# Designing a minibinder for S-phase kinase-associated protein 1

The target is S-phase kinase-associated protein 1 from the melanogaster group.

Target sequence: MSTTPPESKMPIFVNLQTNDGVVHTVDIRLAHQLGETICGIMRMEEGCYSFDIIPLPRINGEIMAFIIKWCTLVQDLEDNVMTRSKEIFLNLLKKDMAQPHFLLQLLKASDYLGMENFTAVGAKLLAEAINTCRNSEEICYRFNVDRD

Starting binder sequence: SALKRFQSQRLLIYIANRDLPKSTVELTFRAFLEAQAEEAGEEGEEAEEEIEELIEEFMKMVAAQ

Predicted starting complex, target first:
Amino acid sequence: MSTTPPESKMPIFVNLQTNDGVVHTVDIRLAHQLGETICGIMRMEEGCYSFDIIPLPRINGEIMAFIIKWCTLVQDLEDNVMTRSKEIFLNLLKKDMAQPHFLLQLLKASDYLGMENFTAVGAKLLAEAINTCRNSEEICYRFNVDRD
Amino acid sequence: SALKRFQSQRLLIYIANRDLPKSTVELTFRAFLEAQAEEAGEEGEEAEEEIEELIEEFMKMVAAQ
Repeated sequence: MSTTPPESKMPIFVNLQTNDGVVHTVDIRLAHQLGETICGIMRMEEGCYSFDIIPLPRINGEIMAFIIKWCTLVQDLEDNVMTRSKEIFLNLLKKDMAQPHFLLQLLKASDYLGMENFTAVGAKLLAEAINTCRNSEEICYRFNVDRD
Repeated sequence: SALKRFQSQRLLIYIANRDLPKSTVELTFRAFLEAQAEEAGEEGEEAEEEIEELIEEFMKMVAAQ
């Protein structure tokens, strides 16, 4: 075993494997936006030779793809960041024709990852969606909540 | 309105037990209360204190589930 201290350069890409087996390759700058869970793993492996595939058994591929798209679109915003981040989030949901239940899945994943800004934006959108419903029956129908 | 707040609380308690972490449920209810206060024209320290009291009471209900 080598006695030389690890002085490897920081990798420029990170490979994330979601529970559907898909590998998502993101640059290190975007990877730092994926929350403390990912950042913590990167710090632990920084003293190693390179980042191997980081398994994310709790995150499916559709969720990760959405998160990566959002982070890519918001990472360079300088003006009206919260408003623009929320608009981008909403537009992505509309383009994917996402069901309201998908938003709940996104928030579960973003909380697990520790993505505070993503979670805050998504929570505002969830609150707005609830506010547009007329009664509890409409809320349950929209979010596929079976509590008859 | 008070009715919509009650209905939102019931939904969020249900979701907290099944789909979302309690911290995310709290964040969502806070956003809901802040939007209602803004629509009513309520601002300042008094409005924020009321929201914090409502959040504290709500999170006790969530924890009791």

All structures and binding effects here are predictions, not measurements, and may be mistaken.

## Round 1: Ser8Lys + Leu27Glu

What happens when each binder helix gains a charged residue? Ser8Lys + Leu27Glu is predicted to diminish binding sharply, so the starting design remains the reference, the best design so far.

In that design, Ser8 in helix 1 grazes the target's Ile130, while Leu27 in helix 2 rests against the target's Thr119 and Ala123. The variant cannot be placed reliably on the target. Burying a charge at either site could be costly, but this pair does not separate the two effects.

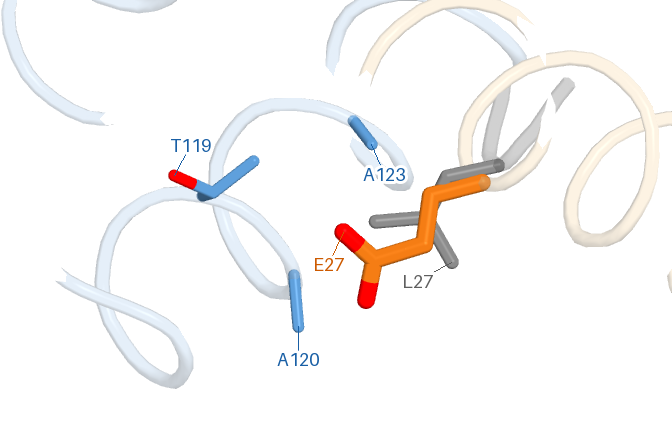
Leu27Glu with the target's Thr119, Ala120 and Ala123, showing the old side chain in gray, the new one in orange and target residues in blue. Throughout, dashed lines are the polar contacts of just the one model drawn; a bond that most other predictions lack is treated as absent in the text.

## Round 2: Ala31Val + Glu39Asp

How does helix 2 respond to one larger side chain and one shorter one? Ala31Val + Glu39Asp is predicted to diminish binding, and neither change is kept.

Val31 retains alanine's contact with the target's Lys124 and also reaches its Ala127. Glu39 brushes the target's Asn131, whereas Asp39, one carbon shorter, has no consistent partner. The branched valine may suit the helix less well, or the shorter acid may be responsible. Either way, an extra contact does not guarantee a better design.

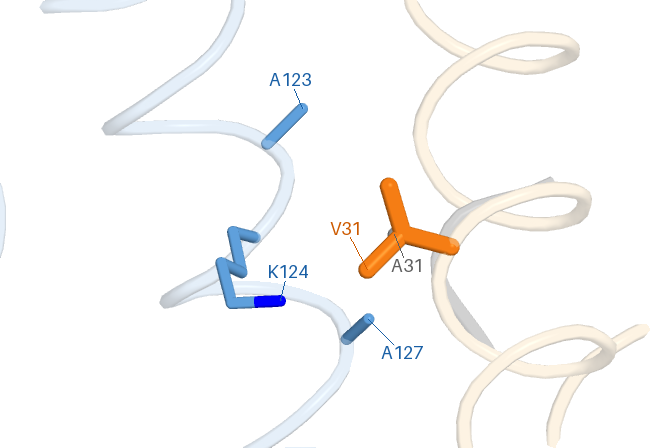
Ala31Val with the target's Ala123, Lys124 and Ala127.

## Round 3: Lys4Arg + Glu39Ser

What comes of exchanging one positive residue for another while removing an acid? Lys4Arg + Glu39Ser is predicted to diminish binding, so the reference stands.

Lys4, early in helix 1, hydrogen-bonds to the target's backbone at Asn131 and Cys133. Neither Arg4 nor Ser39 holds a lasting contact, and the binder's Tyr14 loses its packing against the target's Val145. Arginine's broad, flat tip may fit poorly where lysine's compact amino group sits, although Glu39Ser could also contribute.

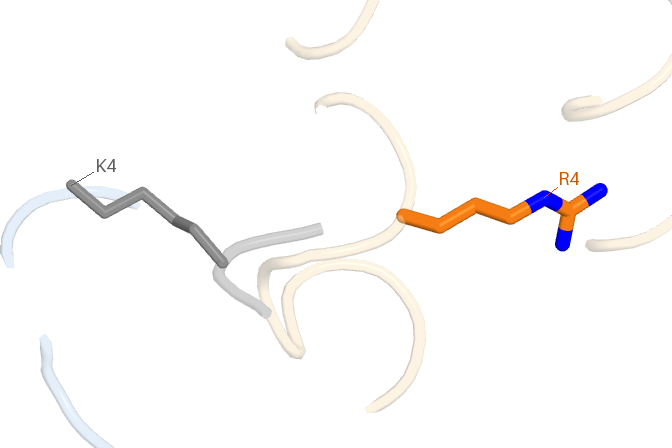
Lys4Arg, with the earlier binder laid onto the new pose and no target residues drawn.

## Round 4: Val25Pro

What does a proline do in helix 2? Val25Pro is predicted to diminish binding greatly and is set aside.

Val25 has no regular contact with the target, yet replacing it leaves the binder without a dependable bound pose. Proline lacks a backbone amide hydrogen and restricts backbone shape, so it probably distorts the helix that positions the neighboring interface residues.

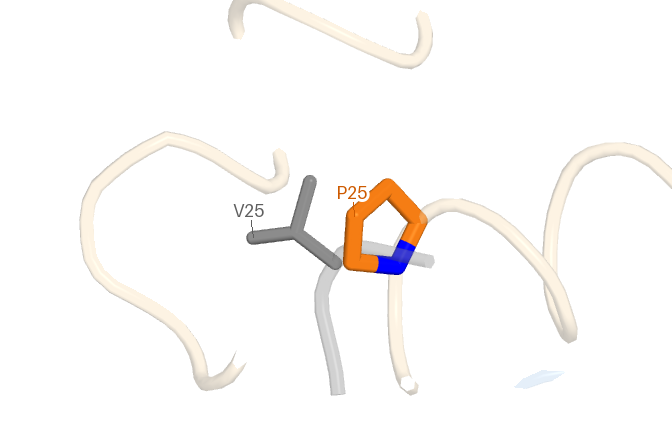
Val25Pro, with no target residues drawn.

## Round 5: Leu11Phe

How does an aromatic ring compare with leucine in helix 1? Leu11Phe is predicted to boost binding greatly, and this variant becomes the reference.

Leu11 lies against the target's Ile130 and Ile139. Phe11 keeps both contacts and extends to the target's Cys140, Phe143 and Val145. Because the change comes alone, the gain belongs to it. The likely reason is that the larger ring fills a hydrophobic patch that leucine only partly covers.

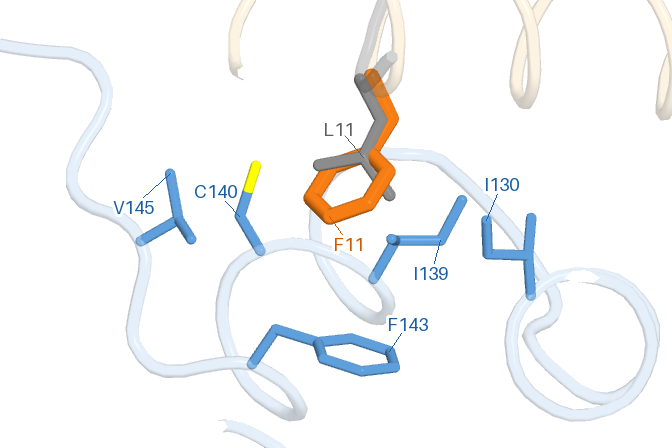
Leu11Phe with the target's Ile130, Ile139, Cys140, Phe143 and Val145.

## Round 6: Asp19Phe

What does the same ring do in the loop between the binder's helices? Asp19Phe is predicted to leave binding about the same and is not carried forward.

Asp19 only skims the target's Leu104, Lys108 and Val145. Phe19 settles against that valine, and the binder's Leu20 gains contact with the target's Lys108. The contacts do not explain why this added packing brings no benefit.

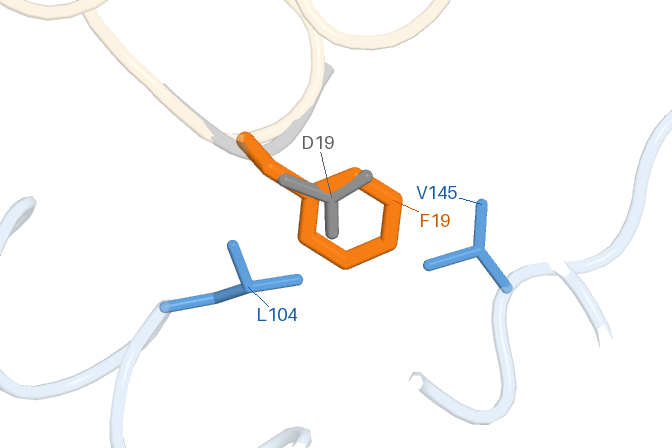
Asp19Phe with the target's Leu104 and Val145.

## Round 7: Asp19Leu + Ala35Gln

What about leucine in the loop, together with glutamine in helix 2? Asp19Leu + Ala35Gln is predicted to boost binding, and both changes join Phe11 in the reference.

Leu19 meets the target's Val145, and the binder's Leu20 again reaches the target's Lys108. Where Ala35 has no stable partner, Gln35 hydrogen-bonds to the backbone of the target's Lys124 and leans on its Glu128. The binder's Gln36 and Glu39 also gain hydrogen bonds to the target's Asn131. Since similar loop contacts make little difference with Phe19, glutamine's polar reach is a plausible source of the gain, but it is not tested alone.

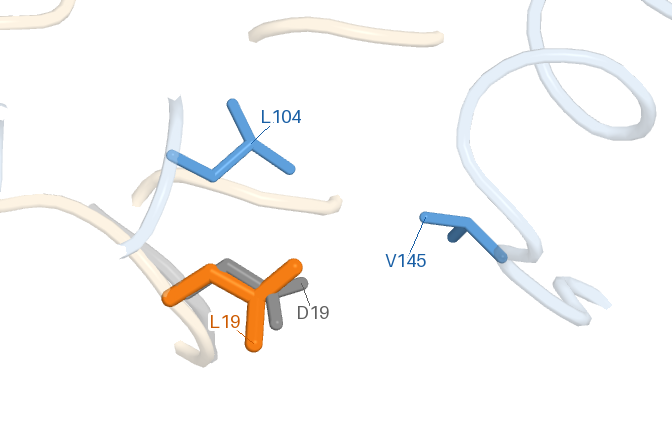
Asp19Leu with the target's Leu104 and Val145.

## Round 8: Phe11Glu + Ala31Gly

How does the binder fare with an acid in helix 1 and a glycine in helix 2? Phe11Glu + Ala31Gly is predicted to diminish binding severely, and the reference is retained.

No trustworthy pose emerges. The pair removes both the ring that covers the target's patch around Ile130 and Ile139 and the methyl group that meets its Lys124. Glutamate would be costly to bury among nonpolar residues, and glycine can loosen a helix, so both may contribute.

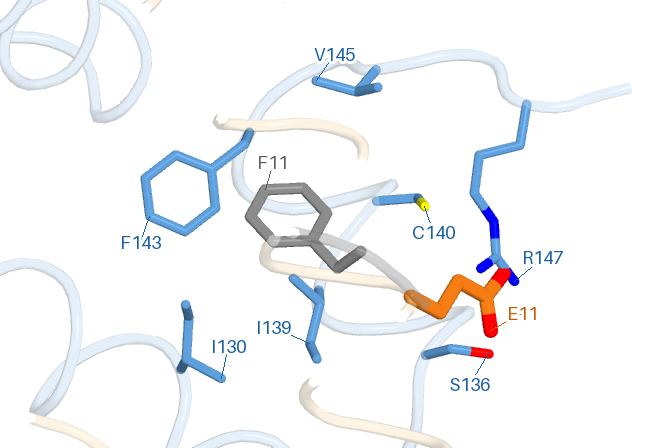
Phe11Glu laid onto the earlier design's pose, with the target's Ile130, Ser136, Ile139, Cys140, Phe143, Val145 and Arg147.

## Round 9: Phe11Tyr + Ser23Arg

What if the ring gains a hydroxyl and helix 2 gains an arginine? Phe11Tyr + Ser23Arg is predicted to diminish binding and is dropped.

Tyr11 preserves most of phenylalanine's packing but loses the target's Cys140. Ser23 hydrogen-bonds to the target's Asp111, while Arg23 only brushes its Asp111 and Glu116, despite their opposite charge. The binder's Tyr14 also loses a hydrogen bond to the backbone of the target's Asp146. The hydroxyl may shift the ring, or arginine may be too long for its site.

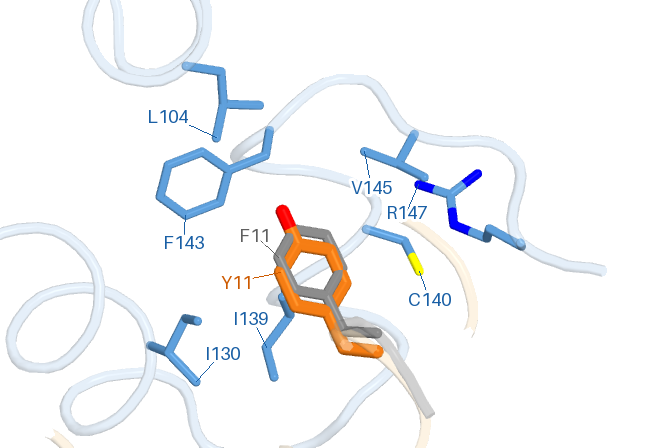
Phe11Tyr with the target's Leu104, Ile130, Ile139, Cys140, Phe143, Val145 and Arg147.

## Round 10: Ser8Lys

What does the lysine from round 1 do by itself? Ser8Lys is predicted to diminish binding sharply, so serine stays.

Ser8 makes only glancing contact with the target's Ile130. Lys8 presses against the target's Ile130 and Asn131 and hydrogen-bonds to the latter's backbone, while the binder's Lys4 loses its own bond to that backbone. The new lysine may displace the existing one, a helical turn away, by crowding or charge repulsion.

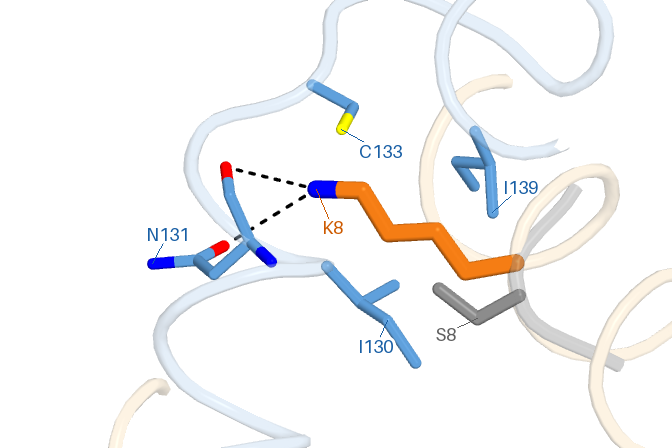
Ser8Lys with the target's Ile130, Asn131, Cys133 and Ile139.

## Round 11: Pro21Lys + Thr24Val

What follows from changing both sides of the junction between the loop and helix 2? With Pro21Lys + Thr24Val, binding is predicted to stay about level, and the reference holds.

Pro21 rests on the target's Asp111, and Lys21 forms a salt bridge with it. Thr24 touches the target's Leu107 and hydrogen-bonds to its Asp111; Val24 packs against both and adds the target's Thr119. The binder's Ser23 also loses its bond to the aspartate, so the new interactions may simply offset the lost ones.

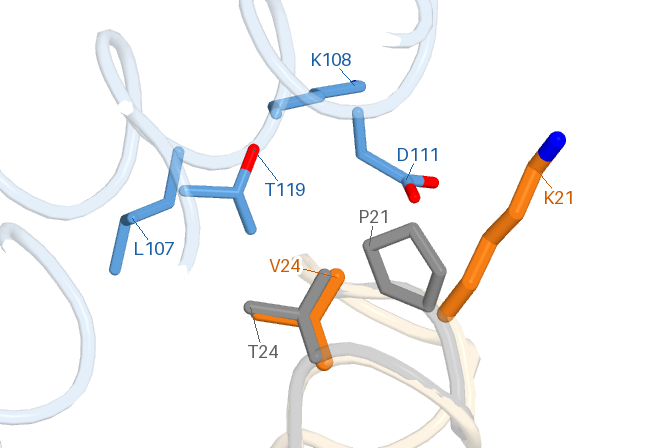
Pro21Lys + Thr24Val with the target's Leu107, Lys108, Asp111 and Thr119.

## Round 12: Pro21Ala

How does alanine compare with proline in the loop? Pro21Ala is predicted to have little effect on binding and is not adopted.

Ala21 still touches the target's Asp111 and adds a backbone hydrogen bond to it, which proline cannot donate. The binder's Thr24 gains contact with the target's Thr119, but its Leu20 and Ser23 lose their respective links to the target's Leu104 and Asp111. This corner seems to allow several comparable arrangements.

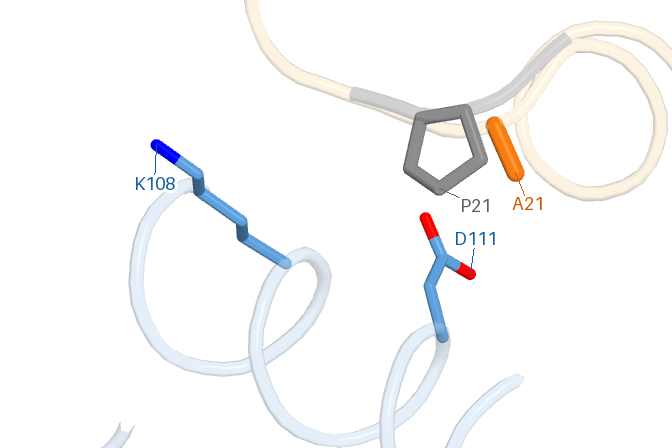
Pro21Ala with the target's Lys108 and Asp111.

## Round 13: Arg5Lys + Thr24Val

What if one change preserves charge and another preserves shape? Arg5Lys + Thr24Val is predicted to leave binding essentially unchanged, and the reference stays.

Neither Arg5 nor Lys5 in helix 1 engages the target consistently. Val24 lacks threonine's hydroxyl and so gives up the hydrogen bond to the target's Asp111, but it packs against that residue and the target's Leu107. This bond appears dispensable when a side chain of similar size fills the space.

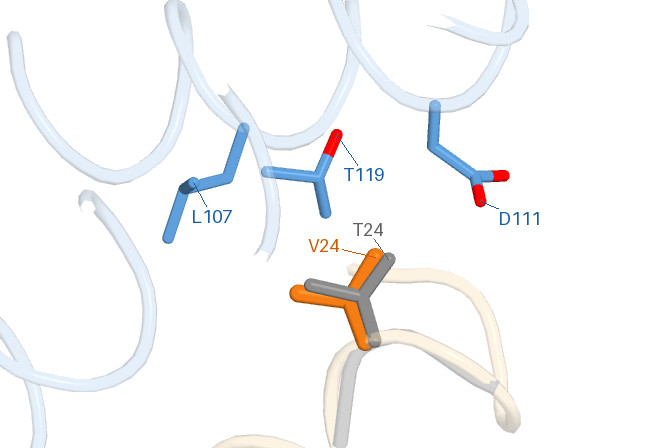
Thr24Val with the target's Leu107, Asp111 and Thr119.

## Round 14: Arg10Asp + Phe32Val

What results from reversing a charge in helix 1 and shrinking a side chain in helix 2? Arg10Asp + Phe32Val is predicted to boost binding, and both changes enter the reference.

Arg10 sits near the target's Arg147, a like charge. Asp10 forms a salt bridge with that arginine and a hydrogen bond to the target's Ser136. Phe32 lies on the target's Ile130 and Asn131, whereas Val32 lies on its Ala127 and Ile130 and makes a backbone hydrogen bond to its Asn131.

That asparagine also gains contacts with the binder's Lys4 and Gln35 while losing the bond from Glu39, and the binder's Tyr14 stops packing against the target's Asp146. Turning repulsion into attraction is an appealing explanation, but neither change is isolated.

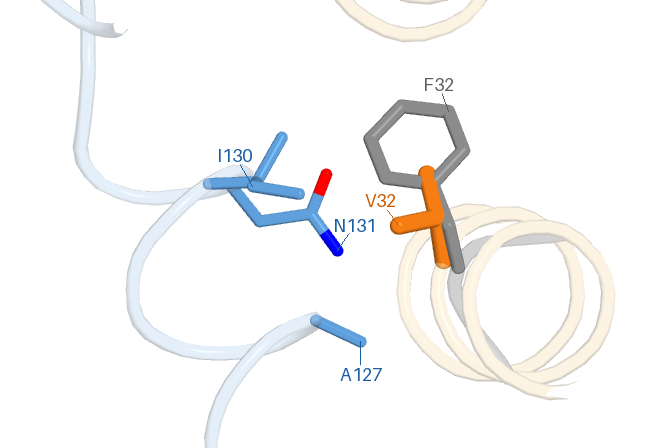
Phe32Val with the target's Ala127, Ile130 and Asn131.

## Round 15: Phe11Arg + Gln35Tyr

How do arginine in helix 1 and tyrosine in helix 2 fare together? Phe11Arg + Gln35Tyr is predicted to diminish binding greatly, and neither is kept.

The variant's placement is too uncertain to assign contacts. In the reference, Phe11 covers the hydrophobic patch, and Gln35 hydrogen-bonds to the target's Asn131 and to its backbone at Lys124 and Glu128. Arginine probably suits the patch poorly, and tyrosine is unlikely to reproduce glutamine's bonds.

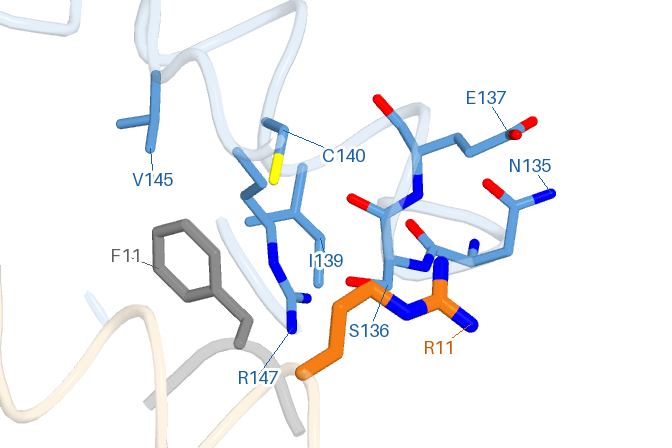
Phe11Arg laid onto the earlier design's pose, with the target's Asn135, Ser136, Glu137, Ile139, Cys140, Val145 and Arg147.

## Round 16: Gln36Met

What happens when an amide in helix 2 gives way to a nonpolar chain? Binding is predicted to remain much the same with Gln36Met, so glutamine stays.

Gln36 hydrogen-bonds to the target's Asn131, which Met36 merely grazes. The bond seems to add little, perhaps because the binder's Lys4, Val32 and Gln35 already engage that asparagine.

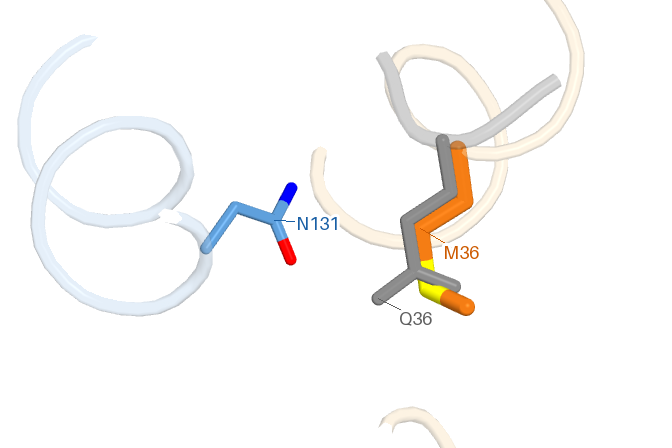
Gln36Met with the target's Asn131.

## Round 17: Leu27Glu + Ala31Asn

What do polar residues do on successive turns of helix 2? Leu27Glu + Ala31Asn is predicted to diminish binding severely and is discarded.

Leu27 covers the target's Thr119, Ala120 and Ala123, and Ala31 meets its Lys124. Neither replacement maintains a contact. Polar groups may prefer water to this surface, although the pair alone cannot show which change matters more.

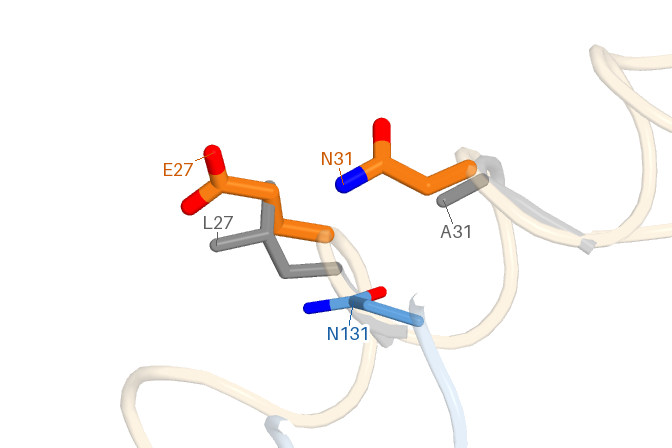
Leu27Glu + Ala31Asn with the target's Asn131, the earlier binder laid onto the new pose.

## Round 18: Ala31Asn

What does the asparagine do alone? Ala31Asn is predicted to make little difference to binding, and the reference keeps alanine.

Asn31 rests against the target's Lys124 just as Ala31 does. The site therefore tolerates a modest polar side chain, which points to Leu27Glu as the main cause of the loss in round 17.

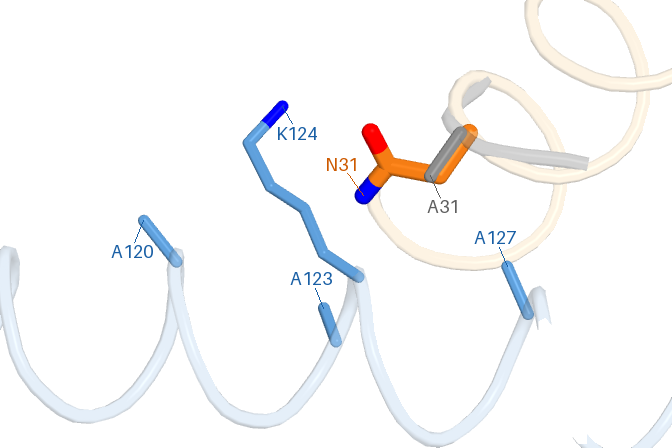
Ala31Asn with the target's Ala120, Ala123, Lys124 and Ala127.

## Round 19: Leu27Glu + Gln36Met

How does the glutamate behave when paired with methionine? Leu27Glu + Gln36Met is predicted to diminish binding sharply, leaving the reference in place.

Glu27 only skims the target's Thr119, Ala120 and Ala123, where leucine packs, and Met36 has no persistent partner. In helix 1, Lys4 loses its packing against the target's Asn131, and the binder's Gln7 and Asp10 lose hydrogen bonds to the target's Ser136. Since Gln36Met alone is about neutral, glutamate is the likely cause, presumably because this small, mostly nonpolar surface cannot compensate for its charge.

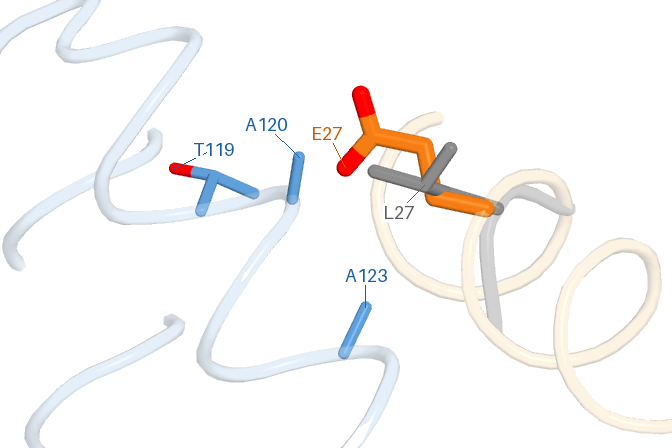
Leu27Glu with the target's Thr119, Ala120 and Ala123.

## The resulting design

The best design overall comes from round 14 and carries Arg10Asp + Leu11Phe + Asp19Leu + Phe32Val + Ala35Gln. Together these changes are predicted to boost binding greatly over the start, and the interface is modelled with confidence.

Final binder sequence: SALKRFQSQDFLIYIANRLLPKSTVELTFRAVLEQQAEEAGEEGEEAEEEIEELIEEFMKMVAAQ

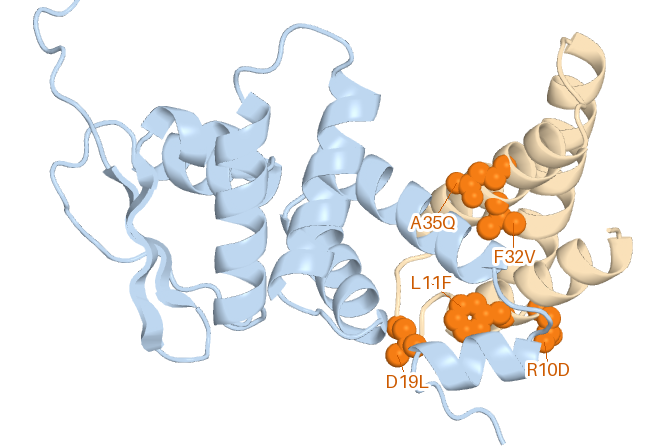
The final complex, with the target in pale blue, the binder in pale orange and the side chains that differ from the start as orange spheres.

## What this target wants from a binder

The predictions favor a hydrophobic anchor on each binder helix. Phenylalanine at position 11 covers the target's Ile130, Ile139, Cys140 and Val145 and gives the only gain traced to a single change. Leucine at position 27 covers the target's Thr119, Ala120 and Ala123.

Around these anchors, they favor polar side chains with matching partners: binder Lys4 at the backbone of the target's Asn131, binder Asp10 at the target's Ser136 and Arg147, and binder Gln35 along the target's Lys124, Glu128 and Asn131. The support for Asp10 is shared with Val32, and that for Gln35 with Leu19. Binder positions 19, 21, 24, 31 and 36 each accept at least one alternative with little predicted effect.

The predictions argue against a charge at either anchor, lysine at binder position 8, and proline at position 25 in helix 2, even though the valine there makes no steady contact with the target.